Changes to a minibinder against a putative HicB family nuclease

The target was a putative RNase H-like HicB family nuclease from Acidobacteriaceae, possibly a single domain of it.

Target sequence: MTKTFLVVYAKVPGKNFAGQAPDVPGCVSAGDTLEEMRVMMREGLESHFQVMTEYGERLPEPATTSVDFKDDDFEDVEYFVVEHLQVEMPVQHHKGEAISA

Starting binder: MSRTEELRQRLRELFEELEGSGDKIELESAREMFRLFAELFEELGVRWLAKAFRKAAEMVERHPPRAHIPKEIFLRHMRAIFEFAEDILERR

Computed backbone of the complex, before any changes:
């Protein structure tokens, strides 16, 4: 099963990107290219959700559809990229039951 | 030593400590790294990331500290963030 989360990347001049997913706090990463950012953010989101499932937590739902950027939140930013990232969701019910097997 | 340099040194020490541990990280250690990054990005004027890390640290506090996460993936992402912070400082 897949869901689509909004991700935001910030580019600083002459350097790499940082990224985060507004609906998934703690999923923050960086990379040197847009393609690397997609790889890093997908890995981070999927790993985060797997850990949440292992500990019985509810997975977040995609809810954010737009982002409002304030100038004083990141003065060095050259530009932002906003995209929707498709992520594989962990939905296996029996995974928690099979811990001892 | 400036506050920024102090925070960078504490992060380097925490990275070194965690690199030497097993293949998993206690969630409490992840919380400490989130807290340090939140302070660092606040000092750098990157409130966009500072807010993200503060919220991440708060969410960890809601769980038992004995939870564990995979070390390799966590540190790869946190190292990338540290390099991003270093790049900002180098440009200034």
């Amino acid at each position: 099963m897949t869901k689509t989360f909004l991700v935001v990347y910030a580019k600083v001049p002459g350097k790499n990107f940082a990224g985060q997913a507004p609906d998934v706090p703690g999923c923050v990463s960086a990379g040197d290219t847009l393609e690397e950012m997609r790889v890093m953010m997908r890995e981070g989101l999927e790993s985060h959700f797997q850990v949440m499932t292992e500990y019985g937590e509810r997975l977040p739902e995609p809810a954010t559809t737009s982002v409002d950027f304030k100038d004083d939140d990141f003065e060095d930013v050259e530009y932002f990229v906003v995209e929707h990232l498709q992520v594989e969701m962990p939905v296996q019910h029996h995974k928690g039951e099979a811990i001892s097997a | 030593m400036s506050r920024t340099e102090e925070l960078r040194q504490r992060l380097r020490e925490l990275f070194e400590e965690l690199e030497g541990s097993g293949d998993k990280i206690e969630l409490e250690s992840a919380r400490e790294m989130f807290r340090l990054f939140a302070e660092l990005f606040e000092e750098l004027g990157v409130r966009w990331l500072a807010k993200a890390f503060r919220k991440a640290a708060e969410m960890v506090e809601r769980h038992p500290p004995r939870a564990h996460i995979p070390k390799e993936i966590f540190l790869r992402h946190m190292r990338a963030i540290f390099e991003f912070a270093e790049d900002i400082l180098e440009r200034r």

All structures and binding outcomes described here were predicted by computer, and none was measured.

The first mutant combined A56Y, I73R and F84V, and it underperformed the starting design in silico. Phe84, on the binder's fourth helix, had covered target Val12, Asn16, Phe17, Ala18 and Phe74, whereas valine reached only Val12 and Asn16. On the same helix, Arg73 kept the contact with target Ser47 but lost Glu43. Tyr56, on the third helix, added a hydrogen bond to target Gln20 and lay against Pro25, Gly26 and Val28. The losses may have outweighed that gain, but no single change could be blamed.

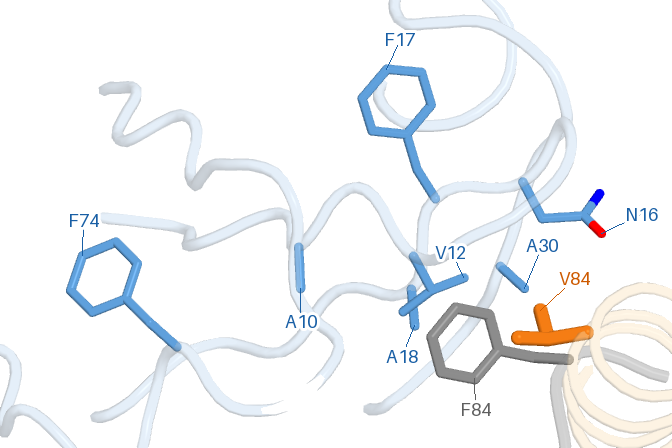
F84V near target Val12, Asn16, Phe17, Ala18 and Phe74, with the old side chain gray, the new one orange and target residues blue. Throughout, dashed lines are the polar contacts of just the one model drawn; some don't hold up in repeat predictions, and the text doesn't count them.

A mutant carrying F84H, D87G and R92I also underperformed the starting design. His84 touched target Val12 and Ala18 and hydrogen-bonded to Asn16, but let go of Phe17 and Phe74. Ile92, at the binder's C-terminus, could not keep arginine's salt bridge to target Asp76. Asp87 had offered little contact, though glycine there may have weakened the fourth helix.

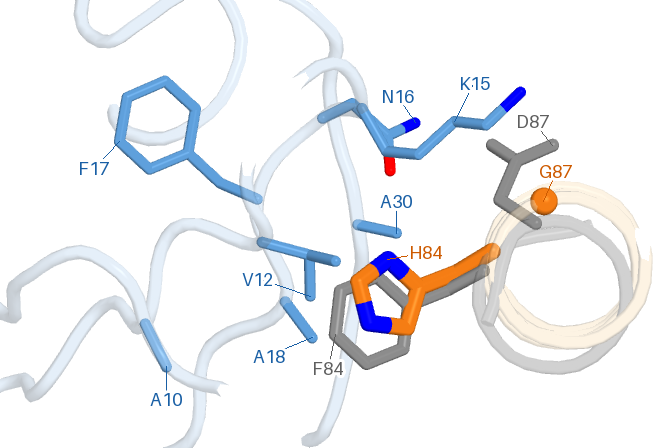
F84H and D87G, with target Val12, Lys15, Asn16, Phe17 and Ala18.

With K24R, H68R and F84V, the binder outperformed the starting design in silico, and all three changes were carried forward. Lys24, on the binder's first strand, had no lasting contact, while arginine formed a salt bridge with Glu54 on the target's helix. Arg68, on the second strand, preserved the backbone hydrogen bond to target Tyr55. Val84 touched only target Asn16. The new salt bridge was a plausible source of the gain, although it was not isolated. F84V had now appeared in both a loss and a gain, so the accompanying changes evidently mattered.

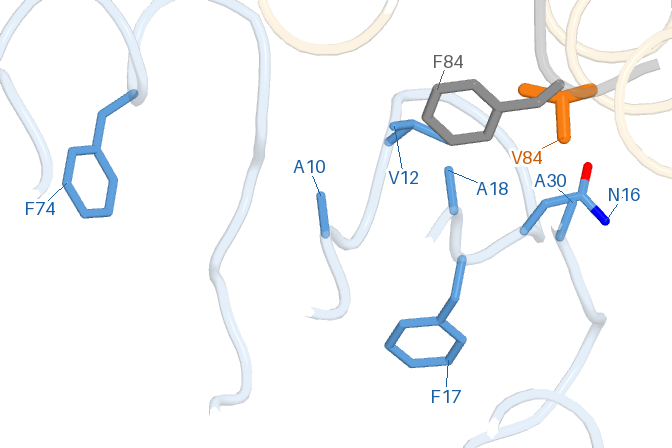
F84V, with target Val12, Asn16, Phe17, Ala18 and Phe74.

F53S, P65I and E83Q together performed on a par with the best design so far and were not kept. Ser53, on the third helix, gave up phenylalanine's contact with target Val28, but binder Ala52 and Ile81 now touched that residue and may have compensated. Loop position 65 stayed clear of the target, and position 83 only grazed target Asn16 before and after.

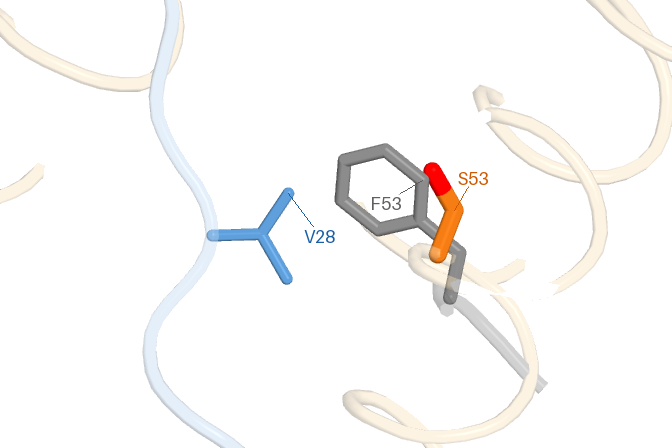
F53S beside target Val28.

The mutant with F34L, A67P, H77N and D87S underperformed by a wide margin. His77, on the fourth helix, had linked a target strand and helix, hydrogen-bonding to Ser29 and Glu43 while resting against Met40. The shorter asparagine held only Ser29, a likely contributor to the drop. Pro67 still touched target Tyr55, though it may have constrained its loop. Ser87 traded a hydrogen bond to the backbone of target Lys15 for one to Asn16, and Leu34 lost only a faint contact with target Gly26.

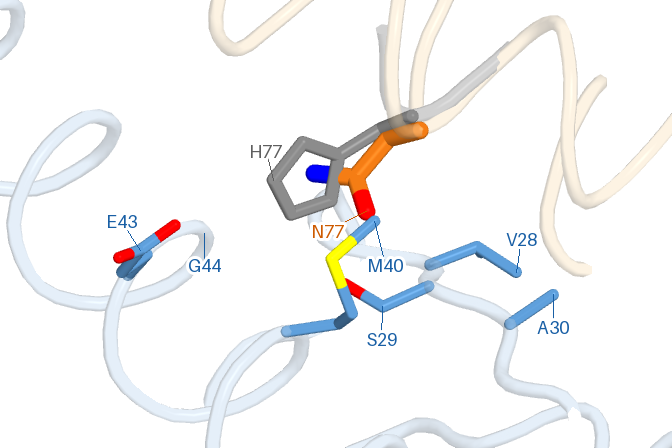
H77N, with target Ser29, Met40 and Glu43.

Combining R68E, M78L and V84I left predicted performance about level with the best design so far. Glu68 made the same backbone hydrogen bond to target Tyr55 despite the reversed charge, as expected for a bond that does not use the side chain. Position 78 remained at the fringe of target Val28. Ile84 extended to target Val12, Ala18 and Ala30 as well as Asn16, but the broader coverage brought no net advantage.

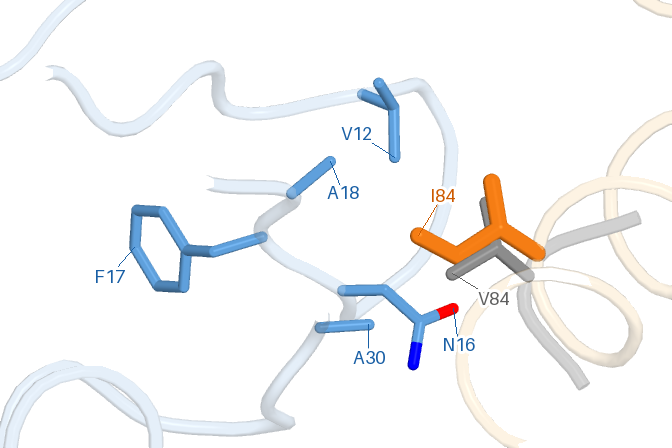
V84I, with target Val12, Asn16, Ala18 and Ala30.

R47L, R68F and D87G likewise made no appreciable difference in silico. Arg47, at the start of the third helix, had formed salt bridges with Glu75 and Asp76 in an acidic target loop. Leucine instead lay against target Asp72 and Glu75, while binder Lys51 picked up a salt bridge to Asp72 that may have offset the loss. Phe68 again kept the backbone bond to target Tyr55. Gly87 dropped the bond to target Lys15 without evident cost.

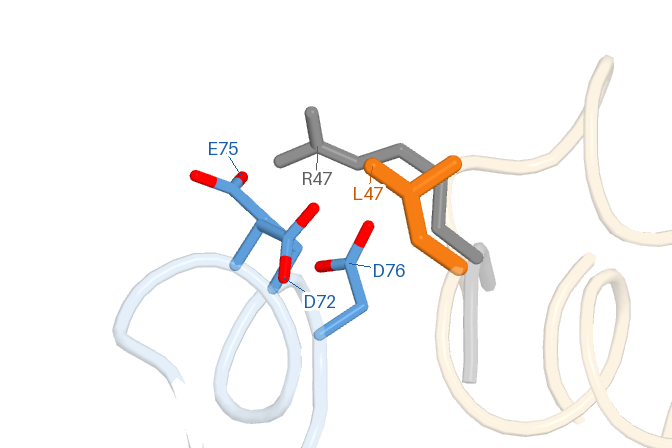
R47L beside target Asp72, Glu75 and Asp76.

A mutant with L49M, A52H and D87G heavily underperformed the best design so far. On the third helix, Leu49 had rested on target Ala18, and methionine lost that contact. Ala52 had just skimmed the target, whereas histidine pressed against Gln20, Pro25 and Val28 and hydrogen-bonded to Gln20 and the Gly26 backbone. Meanwhile the binder's fourth helix lost contacts with target Pro13, Asn16 and Ala30. Since D87G had been tolerated in the previous mutant, the third-helix changes were likelier causes, perhaps because a ring at position 52 displaced the binder.

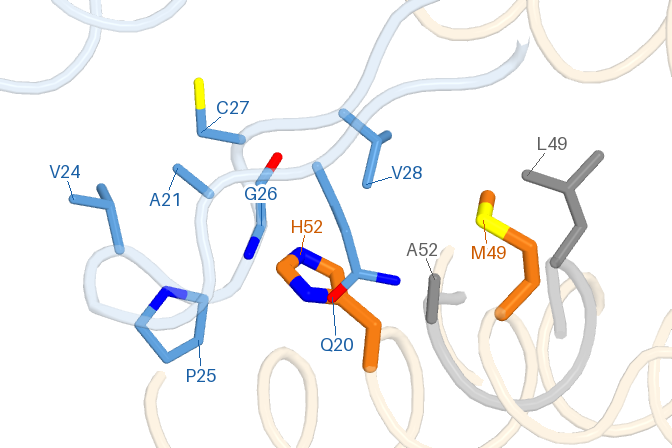
A52H and L49M, with target Gln20, Pro25, Gly26 and Val28.

The combination of G45Y, M59V, I69L and I81F roughly matched the best design so far. Phe81, on the fourth helix, added target Val28 to the existing contacts with Ser29 and Ala30, and Val59 reached target Gly26 as well as Pro25. Against this, Leu69 and neighboring Pro70 largely withdrew from target Val51, and binder Lys51 lost its salt bridge to target Asp73. Tyr45, in a loop, remained marginal. Gains and losses may simply have cancelled.

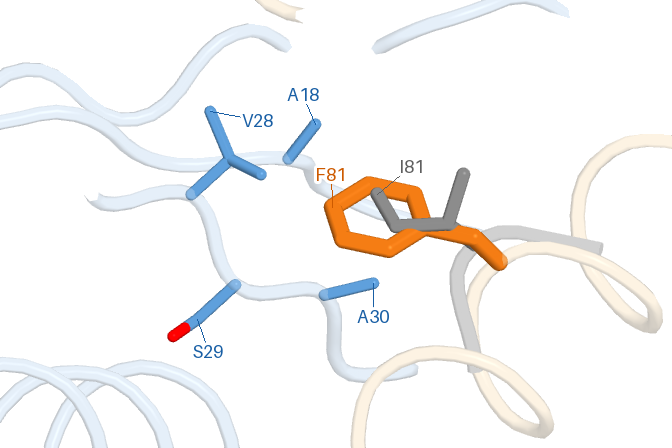
I81F, with target Val28, Ser29 and Ala30.

Introducing L49W, K51N and I81P gave a mutant that underperformed in silico. Trp49 spread across target Ala18, Val28 and Ala30 and hydrogen-bonded to the Gly19 backbone. However, neutral Asn51 lost the salt bridge to target Asp73, and Pro81 gave up target Ser29 and most of its contact with Ala30. Proline lacks the amide hydrogen needed within a helix, so distortion of the fourth helix may have contributed.

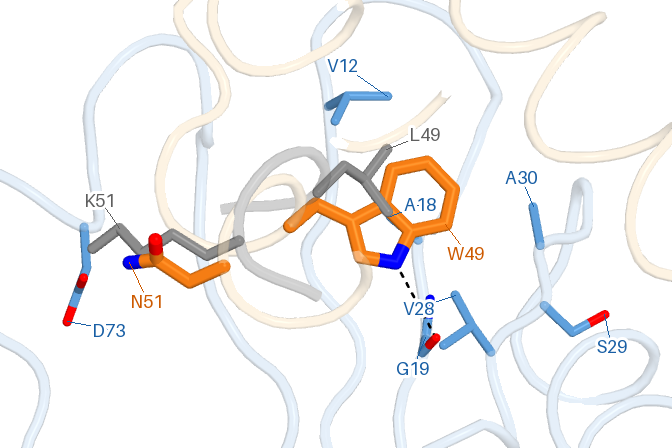
L49W and K51N, with target Ala18, Gly19, Val28, Ala30 and Asp73.

W48K, A52T, P65R and I73H also underperformed the best design so far. Trp48, on the third helix, had covered target Val8, Ala10, Ala18, Gly19, Gln20, Val77 and Phe80, a largely nonpolar surface suited to a broad ring. Lysine kept only Val77 and Phe80 and took over binder Lys51's salt bridge to target Asp73. This lost coverage was the most likely cause. Thr52 touched target Gln20 and Val28, and Arg65 made no contact. His73 added a hydrogen bond to the backbone of target Glu43, but binder His77 lost its bond to that residue.

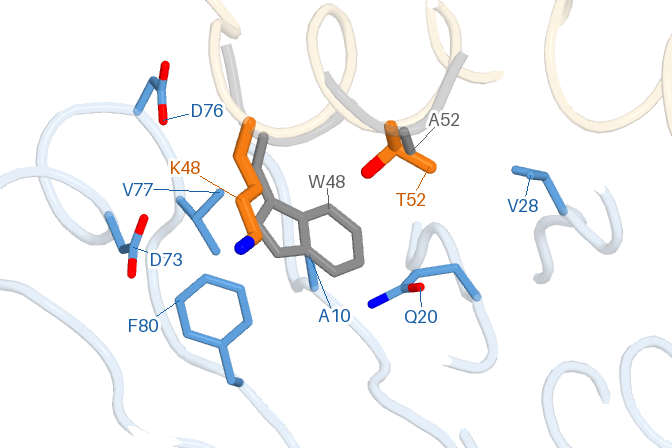
W48K and A52T, with target Ala10, Gln20, Val28, Asp73, Val77 and Phe80.

The mutant bearing V46Q, R47A, R76L and A80L underperformed as well. Ala47 lost the salt bridges to target Glu75 and Asp76, and Leu76, on the fourth helix, lost the one to target Glu43. Leu76 and Leu80 both gained contact with target Met40, while Gln46 stayed peripheral. Because position 47 had tolerated leucine, the loss at position 76, or the removal of both arginines together, seemed a better explanation than the loss of Arg47's charge alone.

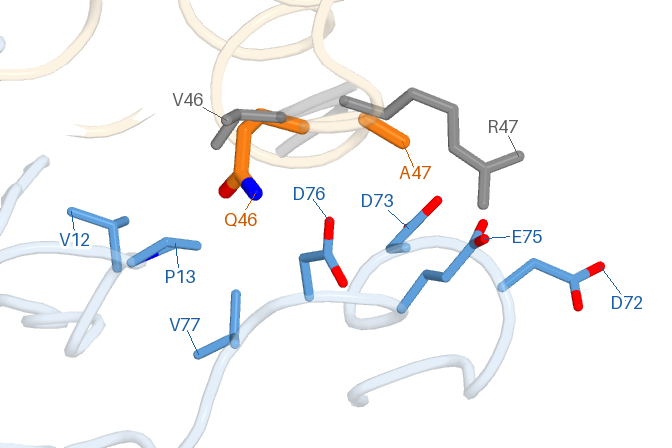
R47A and V46Q, with target Val12, Pro13, Asp73, Glu75 and Asp76.

With F53Y, P70Y and V84K, the binder underperformed severely in silico. Tyr53 still met target Val28, and Lys84 still met target Asn16. Tyr70, on the second strand, kept target Val51 and added Gln50 and a hydrogen bond to Glu54. Elsewhere, binder Trp48 lost target Ala18 and Val77. These contacts did not explain so large a drop, though an unpaired charge at position 84, near nonpolar target residues, could have been costly.

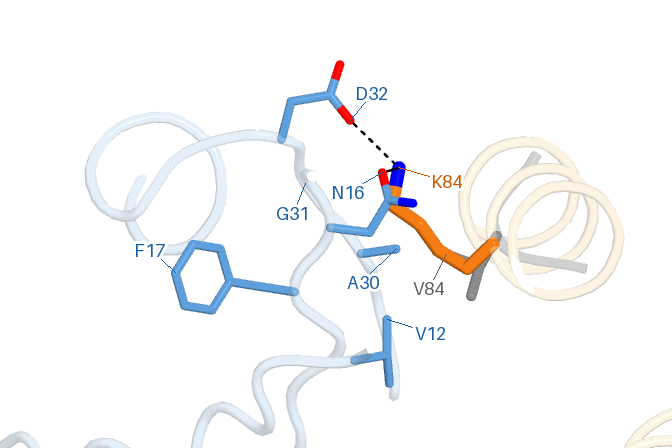
V84K, with target Val12, Asn16, Phe17 and Ala30.

A67W, I81V, I88V and E90A together outperformed the best design so far and were carried forward. In the loop before the second strand, Ala67 had touched only target Tyr55, and tryptophan extended over Glu57 too. The fourth-helix changes reduced contact: Val81 kept target Ser29 but not Ala30, and Val88 left target Pro13. Position 90 was uninvolved before and after. Binder Lys51 also gained a salt bridge to target Asp72. The larger ring or a slight reseating of the binder might have helped, but neither was tested alone.

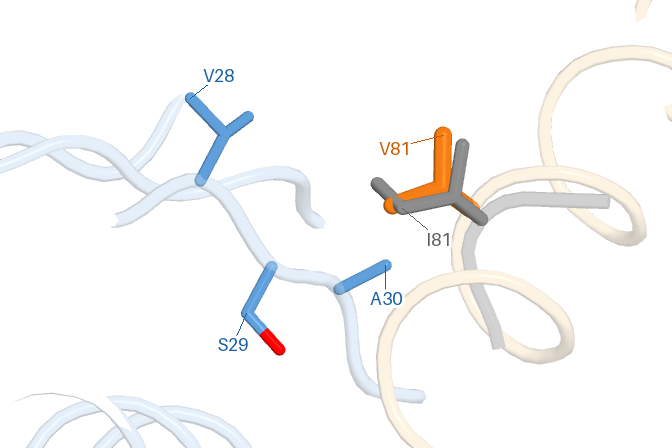
I81V, with target Val28, Ser29 and Ala30.

Against this new best, L44R, A56K and H77Q underperformed. Gln77 retained the hydrogen bonds to target Ser29 and Glu43 and added one to the Met40 backbone, but lost histidine's snug fit against Ser29 and Met40. That suggested the ring mattered as well as the bonds. Lys56 hydrogen-bonded to target His48 and the Gly26 backbone, while binder Met59 lost His48, so crowding was another possibility. Arg44, on the second helix, only brushed target Asp76.

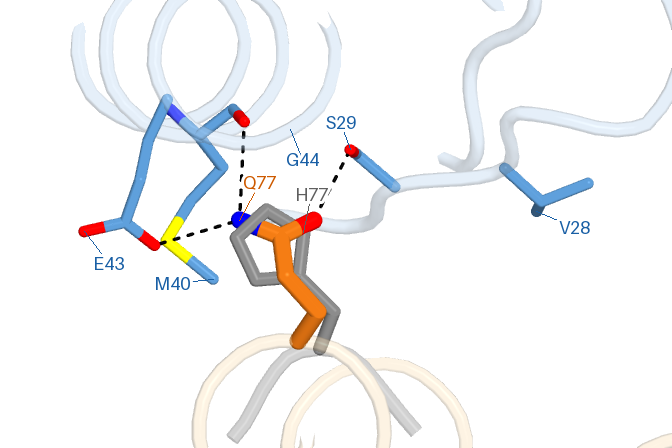
H77Q, with target Ser29, Met40 and Glu43.

A mutant with A52V, E61D and W67Q came out about even with the best design so far. Gln67 kept target Tyr55, reached Val51 and hydrogen-bonded to Glu57, so a polar side chain could apparently stand in for tryptophan. Val52 added target Val28 to its contact with Gln20, while binder Trp48 lost target Ala18 and Gly19. Position 61 remained away from the interface.

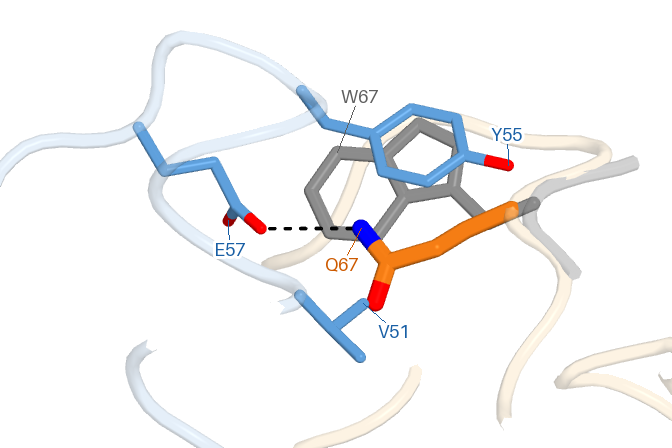
W67Q, with target Val51, Tyr55 and Glu57.

A52V and W67Q, this time with K55R, again performed comparably in silico and were not kept. Arg55, on the third helix, turned lysine's glancing contact into a firmer one with target Pro25 and a hydrogen bond to the Pro22 backbone. Gln67 again engaged target Tyr55 and Glu57, and Val52 met target Gln20 and Val28. Binder Trp48 once more lost target Ala18 and Gly19, which may have cancelled the gains.

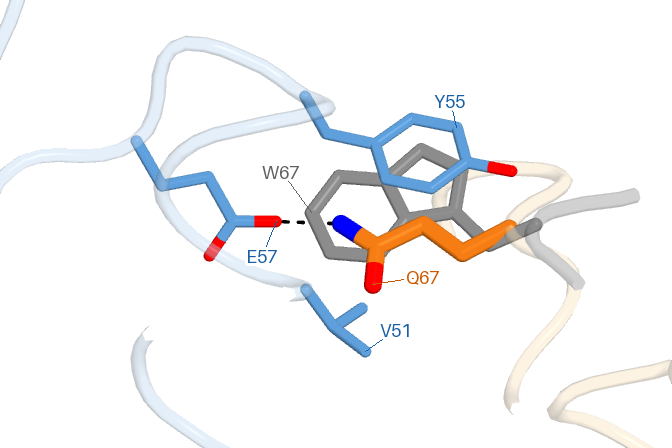
W67Q, with target Val51, Tyr55 and Glu57.

The best design overall carried K24R, A67W, H68R, I81V, F84V, I88V and E90A. It outperformed the starting design in silico, and its interface was predicted with confidence.

Final binder: MSRTEELRQRLRELFEELEGSGDRIELESAREMFRLFAELFEELGVRWLAKAFRKAAEMVERHPPRWRIPKEIFLRHMRAVFEVAEDVLARR

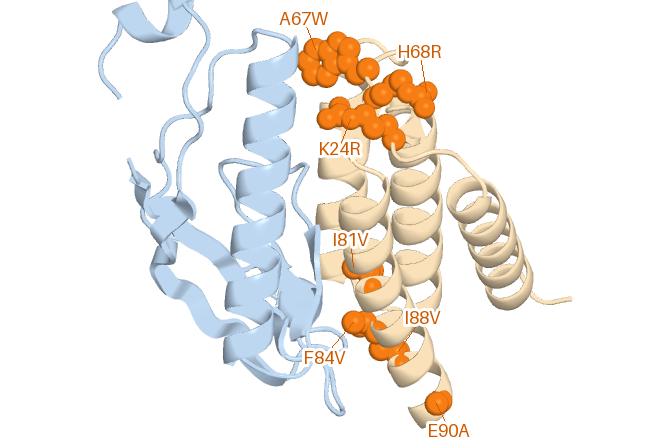
The final complex, with the target pale blue, the binder pale orange and side chains that differ from the start as orange spheres.

Although every mutant combined several changes, the predictions favored a consistent core. Binder position 48 called for a broad aromatic side chain over the target's strands, supported by Leu49 on target Ala18. His77 suited the junction of target Ser29, Met40 and Glu43, with Ile73 alongside on the target's helix. Positive side chains were favored opposite acidic target residues: Arg24 at Glu54, Arg76 at Glu43, and Lys51 and the more replaceable Arg47 at the loop from Asp72 to Asp76. Tryptophan or glutamine at position 67 served at target Tyr55 and Glu57, while position 68 bonded through its backbone and accepted varied side chains. Alanine or valine suited position 52, and valine or isoleucine suited position 84.

The predictions argued against replacing Trp48, Leu49, Ile73 or His77 with the residues tried, and against long or bulky side chains at position 56, histidine at 52, proline at 81 and lysine at 84, though each was seen only alongside other changes. Added contacts often brought no predicted benefit when existing ones were lost in exchange.